Substitutions in a nanobody against an ABM domain-containing protein

Our target is an ABM domain-containing protein from an unclassified Curtobacterium: MTELIVVVATLRPKQGSAEALSALVEQYVPVGQQDEGNLRYALHEAGEGILVMLEQWRDQQALEAHGANPAFTEFSTAAKDLLDGPLEVKVLRPRPLGDTAKGAL

Our starting binder is a nanobody, numbered sequentially rather than by an antibody scheme: QVQLVESGGGSVQAGGSLRLSCAASGKPIRSYIIGWFRQAPGKEREGVAALLALGHLPYYADSVKGRFTVSLDNAKNTVYLQMNSLKPEDTALYYCAATNIFKSFGPFSVDPDYWGQGTQVTVSA

Folding the sequences together gives this model.
Amino acid sequence: MTELIVVVATLRPKQGSAEALSALVEQYVPVGQQDEGNLRYALHEAGEGILVMLEQWRDQQALEAHGANPAFTEFSTAAKDLLDGPLEVKVLRPRPLGDTAKGAL
Amino acid sequence: QVQLVESGGGSVQAGGSLRLSCAASGKPIRSYIIGWFRQAPGKEREGVAALLALGHLPYYADSVKGRFTVSLDNAKNTVYLQMNSLKPEDTALYYCAATNIFKSFGPFSVDPDYWGQGTQVTVSA
Repeated sequence: MTELIVVVATLRPKQGSAEALSALVEQYVPVGQQDEGNLRYALHEAGEGILVMLEQWRDQQALEAHGANPAFTEFSTAAKDLLDGPLEVKVLRPRPLGDTAKGAL
Repeated sequence: QVQLVESGGGSVQAGGSLRLSCAASGKPIRSYIIGWFRQAPGKEREGVAALLALGHLPYYADSVKGRFTVSLDNAKNTVYLQMNSLKPEDTALYYCAATNIFKSFGPFSVDPDYWGQGTQVTVSA
């Protein structure tokens, strides 16, 4: 039985790099959305130029393939010079509760 | 259960290189954050490098950034730590550790699920 995987990725820009980081991420988003097994890949803003990606993947194998995709590697390498610290990633197992429309991603 | 076996330790002179291996058995390494930790005599154990295997995302302590590289061989279920430009202060017992990917992810876990037995690295001046 396949279990959906949710990912929260936080990108914190170096001082002075917020616009460059945003531009890089915006260019990558459509590319990441084409990876096999991607179900959601949605960019969000948190103040001070911080960006948060909310992702949904069909299973762990799909997420693994995403991480191994050269397009992601090129993106993450280019982003490294613009980030204050590493790309922050939380991998989450959904716990659906209540109304399906409200309690599951 | 997961078993972790480190290898590749040894003695080198300052400026030299070593590659450590952390071979996992029991479960796929992609289900874990693999951390490399070290402990020198009389010091507290510290995180050195980590790899979120599922996303191929490496993390490094400031003291080793630019000198050490983590990598993954999924077919061998093994994580490597390439250590270049070694210094005497890198002398320590090096451990790999595995933390489930669904636990809280910080730079280095303080409570990994599994530990290896360690491999000694000695760097002489």

The site has a helical side, including target Gln60, Leu63, Glu64 and Phe72, and a loop-and-strand side, running from Pro86 to Arg93 and joined by Ile5. The nanobody's CDR2 spans both, while CDR3 meets the strands. Every outcome here rests on scoring predicted structures, with nothing measured.

1. We begin with p.Phe102Asp in CDR3, which is inferior to the starting design by the score. Phe102 lies against target Ile5, Val91, Leu92 and Arg93; with aspartate, the nanobody cannot be placed reliably. A short, charged side chain probably suits this largely hydrophobic patch poorly, despite the nearby arginine.

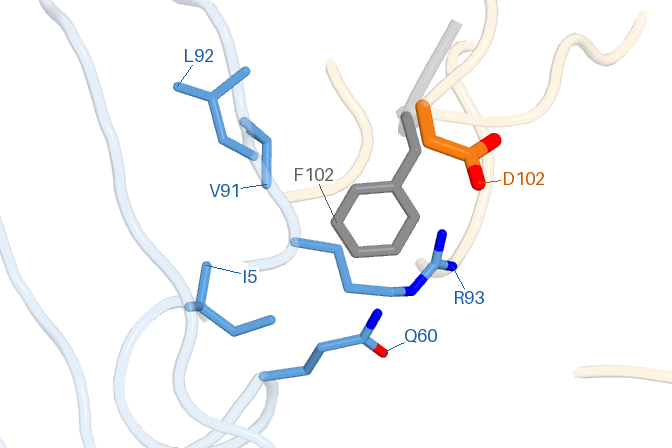
Binder p.Phe102Asp is laid onto the earlier pose, with the old side chain gray, the new one orange, and target Ile5, Gln60, Val91, Leu92 and Arg93 blue. In every panel, a dashed line is a polar contact in that particular model; the text follows the consensus of the predictions, so the two can differ.

2. Next come p.His56Arg and p.Gly106Glu, together predicted to destabilize the complex. Binder His56 rests on target Glu64, Gly67 and Ala68, whereas binder Gly106 has no consistent partner. The variant's pose is uncertain, and we cannot separate the two effects.

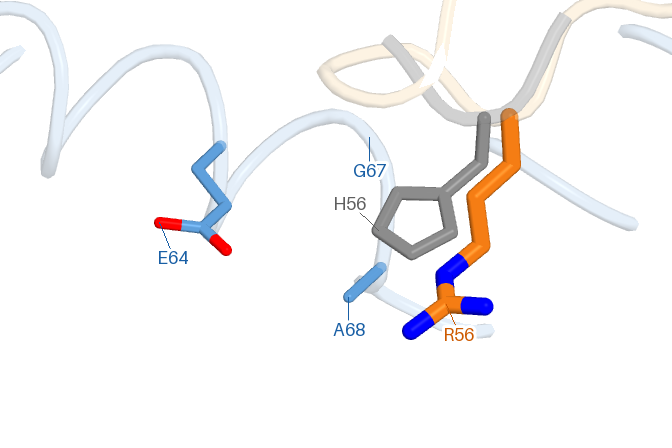
Binder p.His56Arg appears with target Glu64, Gly67 and Ala68.

3. With p.Arg30Leu in CDR1, the score is essentially unchanged. Arginine only grazes target Glu64; leucine packs against it, but binder Asn74 loses its hydrogen bond to that glutamate. Gain and loss may cancel, and the starting design remains the current lead.

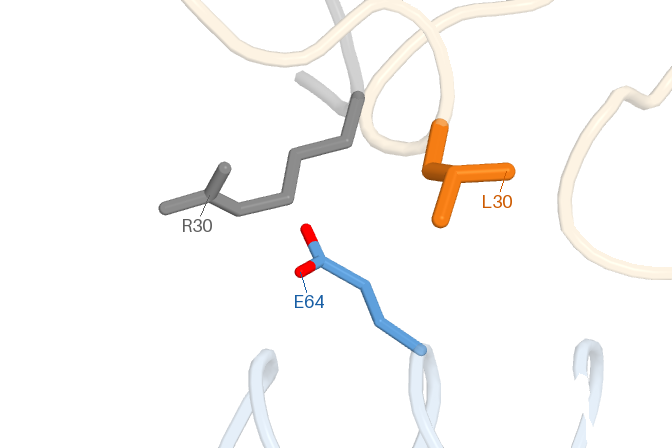
Binder p.Arg30Leu is shown beside target Glu64.

4. The p.Leu57Val variant is inferior by the score. Leu57 in CDR2 touches target Phe72 and Leu87, linking the two sides of the site. Valine gives no dependable pose, perhaps because it is too short to fill that space.

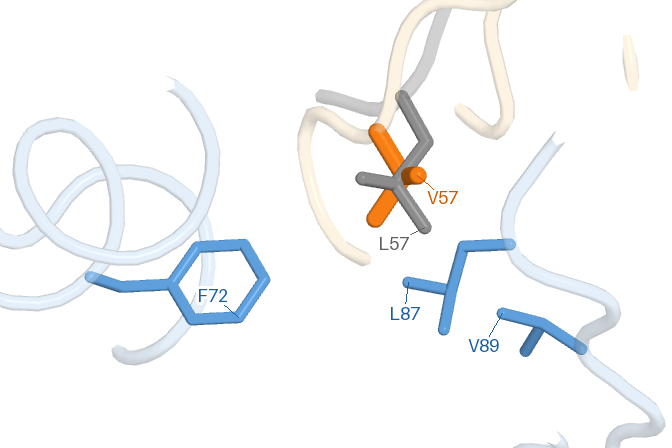
Binder p.Leu57Val appears with target Phe72, Leu87 and Val89.

5. Combining p.Leu54Val with p.Phe105Trp is predicted to stabilize the complex, and both carry forward. Binder Val54 keeps leucine's contacts with target Gln60, Leu63 and Glu64. Binder Phe105 brushes target Val89 and Lys90, and tryptophan brushes only Lys90. These contacts do not explain the gain, and neither substitution can be credited alone.

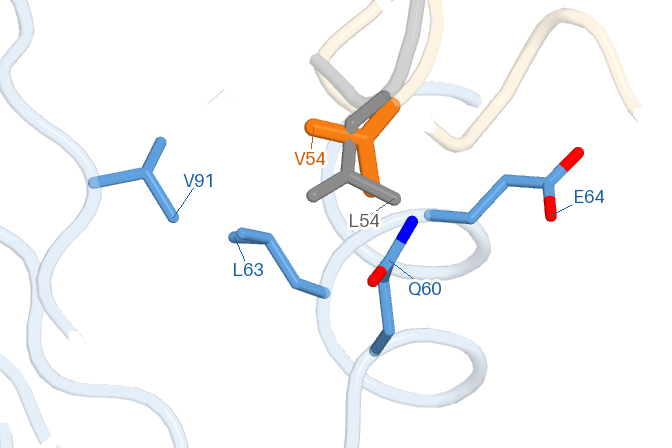
Binder p.Leu54Val is drawn with target Gln60, Leu63, Glu64 and Val91.

6. Now take p.Arg30Asp with p.Ile101Gly: by the score, it is far inferior to the current lead. In that lead, binder Arg30 makes a salt bridge with target Glu64 and a backbone hydrogen bond to Gln60, while binder Ile101 covers target Val91. The variant has no reliable placement. Charge repulsion and lost hydrophobic packing are both plausible causes.

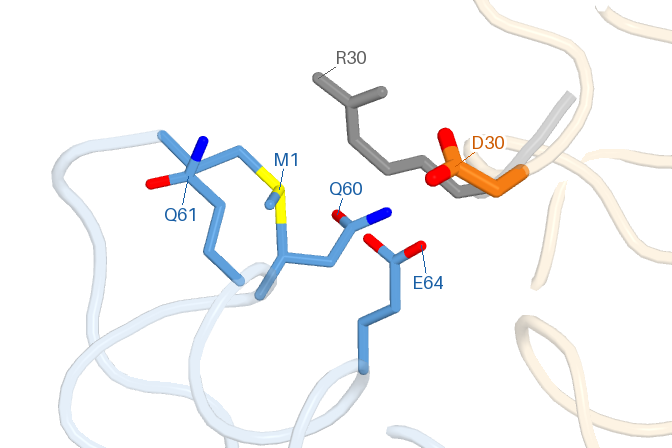
Binder p.Arg30Asp is laid onto the earlier pose, with target Met1, Gln60, Gln61 and Glu64.

7. The pair p.Leu52Asn and p.Gly55Asn is predicted to destabilize the complex greatly. Binder Leu52 sits against target Val89, and binder Gly55 skims target Gly67 and Phe72. With two asparagines, the pose becomes uncertain, possibly because polar amides are costly to bury against these nonpolar residues.

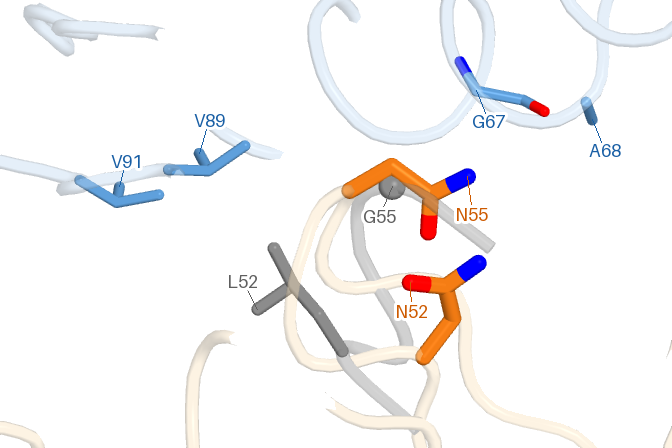
Binder p.Gly55Asn and p.Leu52Asn appear with target Gly67, Ala68, Val89 and Val91.

8. Two tyrosines, p.Leu57Tyr and p.Phe102Tyr, give an inferior score. In the current lead, Leu57 meets target Phe72, Leu87 and Val89, and binder Phe102 occupies the patch around target Val91. No trustworthy arrangement emerges for the variant. Added bulk or polarity could be responsible, though this pair alone cannot tell us where.

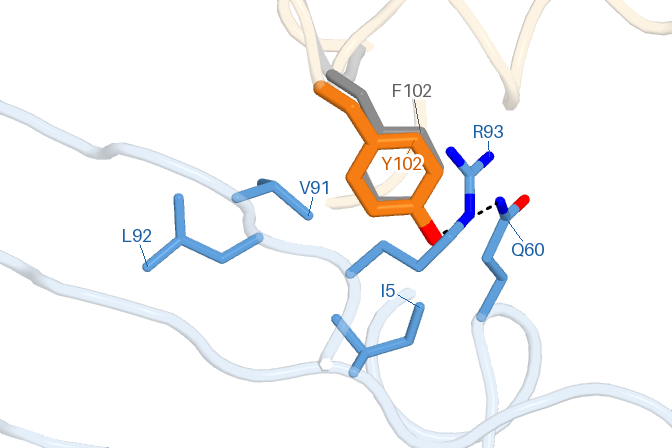
Binder p.Phe102Tyr is shown with target Ile5, Gln60, Val91, Leu92 and Arg93.

9. For p.Val54Leu with p.Tyr59Val, the prediction is strong destabilization. Binder Val54 contacts target Gln60, Leu63 and Glu64; binder Tyr59 leans on target Pro86 and hydrogen-bonds to the Leu87 backbone. The variant cannot be positioned with confidence. Since the starting design accommodates Leu54, losing tyrosine is the likelier cause, although it is not isolated.

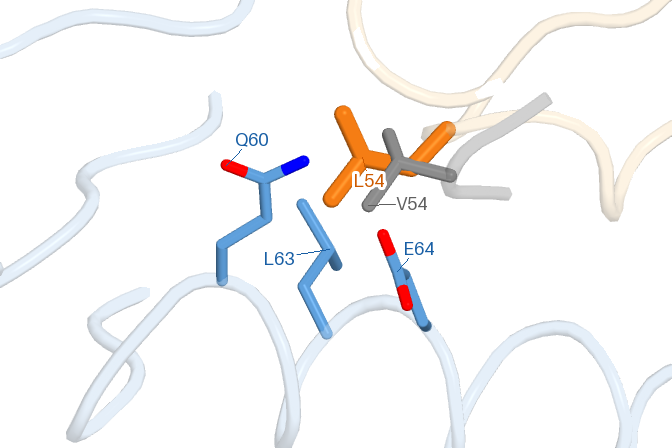
Binder p.Val54Leu appears with target Gln60, Leu63 and Glu64.

10. On its own, p.Phe102Tyr scores about level with the current lead and is not retained. Tyrosine preserves the packing against target Ile5, Val91, Leu92 and Arg93, adding a backbone hydrogen bond to Lys90 without evident benefit. This points to binder Tyr57 as the trouble in variant 8.

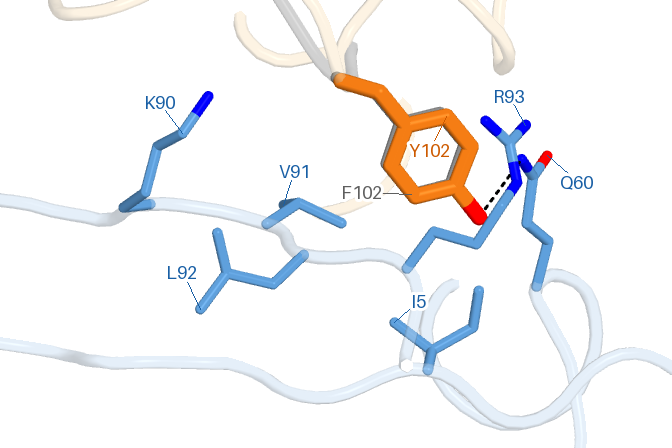
Binder p.Phe102Tyr is drawn with target Ile5, Gln60, Lys90, Val91, Leu92 and Arg93.

11. The single substitution p.Gly55Leu is far superior by the score and joins the current lead. Where glycine scarcely reaches target Gly67 and Phe72, leucine nestles against Leu63 and Phe72. Binder His56 loses its packing with target Gly67 and Ala68, as does binder Leu57 with target Val89. Filling hydrophobic space on the helical side apparently outweighs those losses.

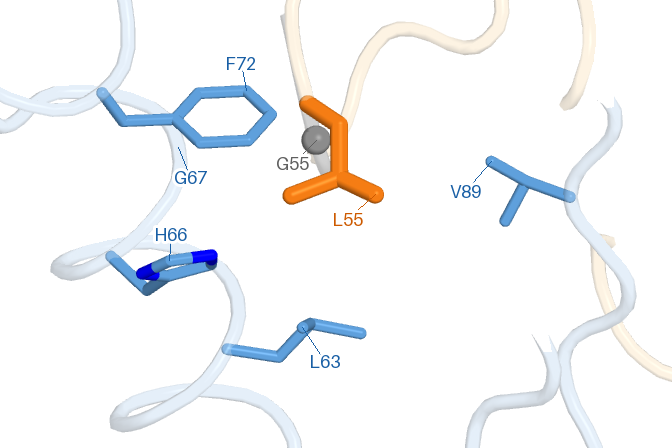
Binder p.Gly55Leu appears with target Leu63, His66, Gly67, Phe72 and Val89.

12. Together, p.Leu55Gln and p.Leu57Met are predicted to destabilize the complex markedly. Binder Gln55 keeps the contact with target Leu63 but loses Phe72, while binder Met57 retains target Phe72 and Leu87. That pattern suggests the polar residue at 55 is costly, without clearing methionine.

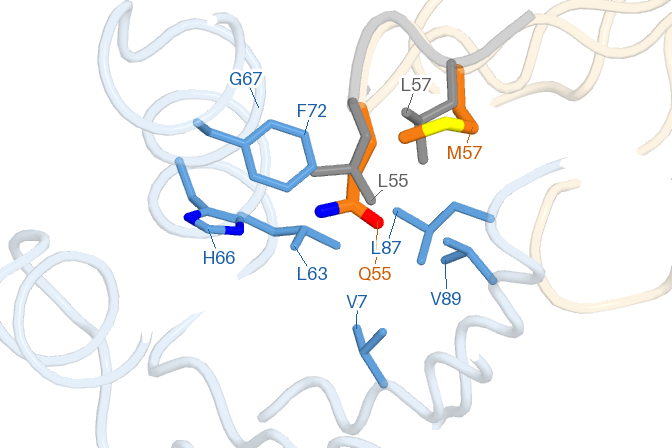
Binder p.Leu55Gln and p.Leu57Met are shown with target residues including Leu63, Phe72, Leu87 and Val89.

13. The variant carrying p.Ser31Ala and p.Leu55Ser is far inferior by the score. Binder Ala31 loses serine's hydrogen bond to target Gln60, and binder Ser55 only grazes target Leu63, Gly67 and Phe72. The contacts lost in variant 11 return, but seem unable to compensate. Either substitution could contribute.

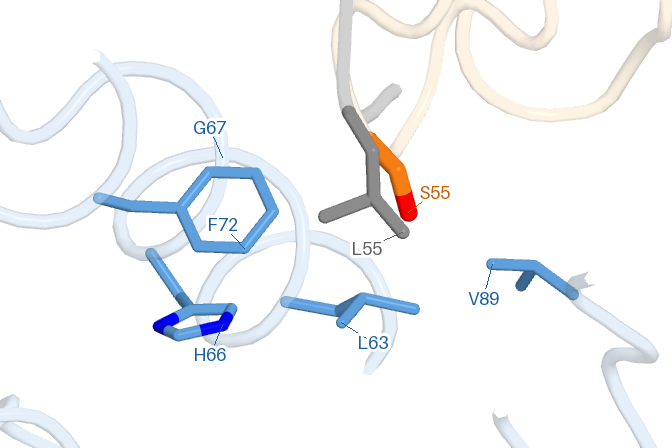
Binder p.Leu55Ser appears with target Leu63, His66, Gly67, Phe72 and Val89.

14. With p.Val54Arg and p.Ile101Leu, we see a large predicted destabilization. The current lead sets Val54 against target Leu63 and Glu64, and its Ile101 against target Val91; the variant yields no convincing pose. Arginine may be too bulky despite the nearby glutamate, or leucine's different branching may fit poorly.

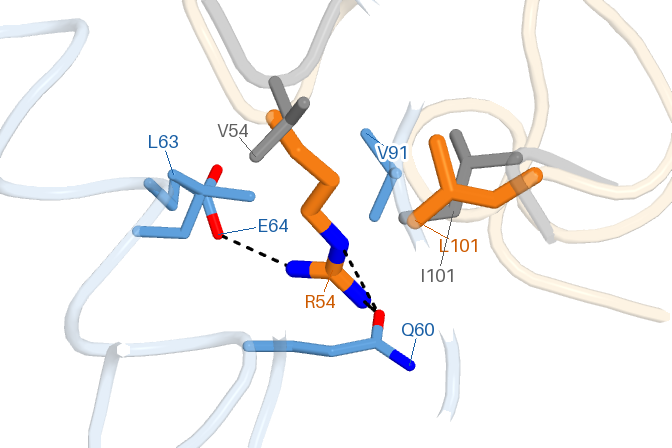
Binder p.Val54Arg and p.Ile101Leu are drawn with target Gln60, Leu63, Glu64 and Val91.

15. Taken alone, p.Ile101Lys is far inferior by the score. Like isoleucine, lysine contacts target Val91, and it adds a hydrogen bond to Gln60. So an extra contact need not help: placing a charge against a hydrophobic surface probably costs more than the bond returns.

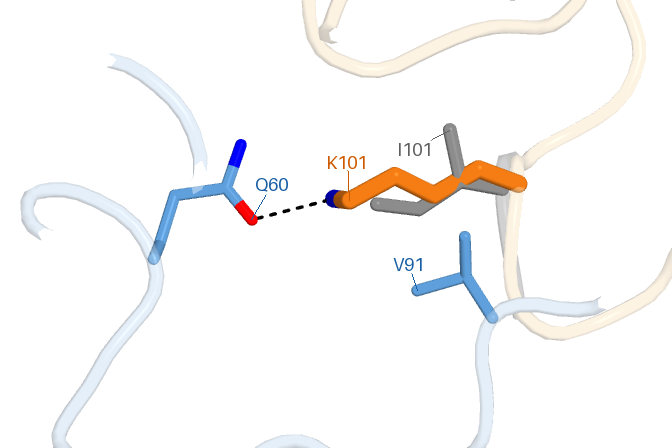
Binder p.Ile101Lys appears with target Gln60 and Val91.

16. Pairing p.Arg30Leu with p.His56Arg is predicted to stabilize the complex, and both are kept. Binder Leu30 gives up the salt bridge to target Glu64 but still packs there. Binder Arg56 rests on target Ala68, whereas histidine merely brushes Gly67. The new packing may help, but neither substitution is isolated in this lead. Both appear earlier without benefit, suggesting that the accompanying residues matter.

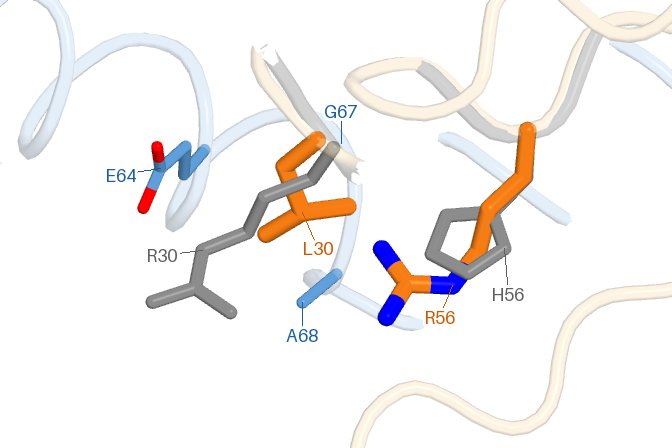
Binder p.Arg30Leu and p.His56Arg are shown with target Glu64, Gly67 and Ala68.

Variant 16 is the best overall, far superior to the start by the score and with a confidently predicted interface. It carries p.Arg30Leu, p.Leu54Val, p.Gly55Leu, p.His56Arg and p.Phe105Trp: QVQLVESGGGSVQAGGSLRLSCAASGKPILSYIIGWFRQAPGKEREGVAALLAVLRLPYYADSVKGRFTVSLDNAKNTVYLQMNSLKPEDTALYYCAATNIFKSWGPFSVDPDYWGQGTQVTVSA

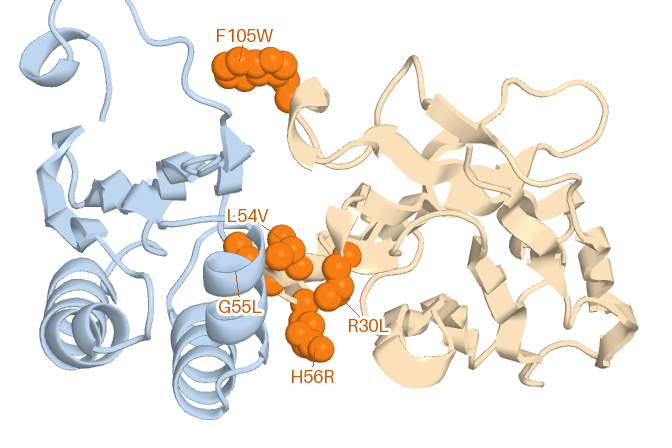
The final complex shows the target in pale blue, the binder in pale orange, and side chains that differ from the start as orange spheres.

So what does this target want? The predictions favor a hydrophobic CDR2, most clearly leucine at binder position 55, against target Leu63 and Phe72. They also favor Leu57, bridging target Phe72 and Leu87. In CDR3, they favor Ile101 over target Val91 and an aromatic ring at binder position 102, either phenylalanine or tyrosine.

Paired substitutions give more tentative support to binder Leu52 on target Val89, binder Tyr59 at target Pro86 and Leu87, and the hydrogen bond from binder Ser31 to target Gln60. The binder's Val54 with Trp105, and Leu30 with Arg56, are supported only as pairs. The predictions disfavor lysine at 101, aspartate at 102, valine or probably tyrosine at 57, and every tested combination that puts a polar side chain at 55.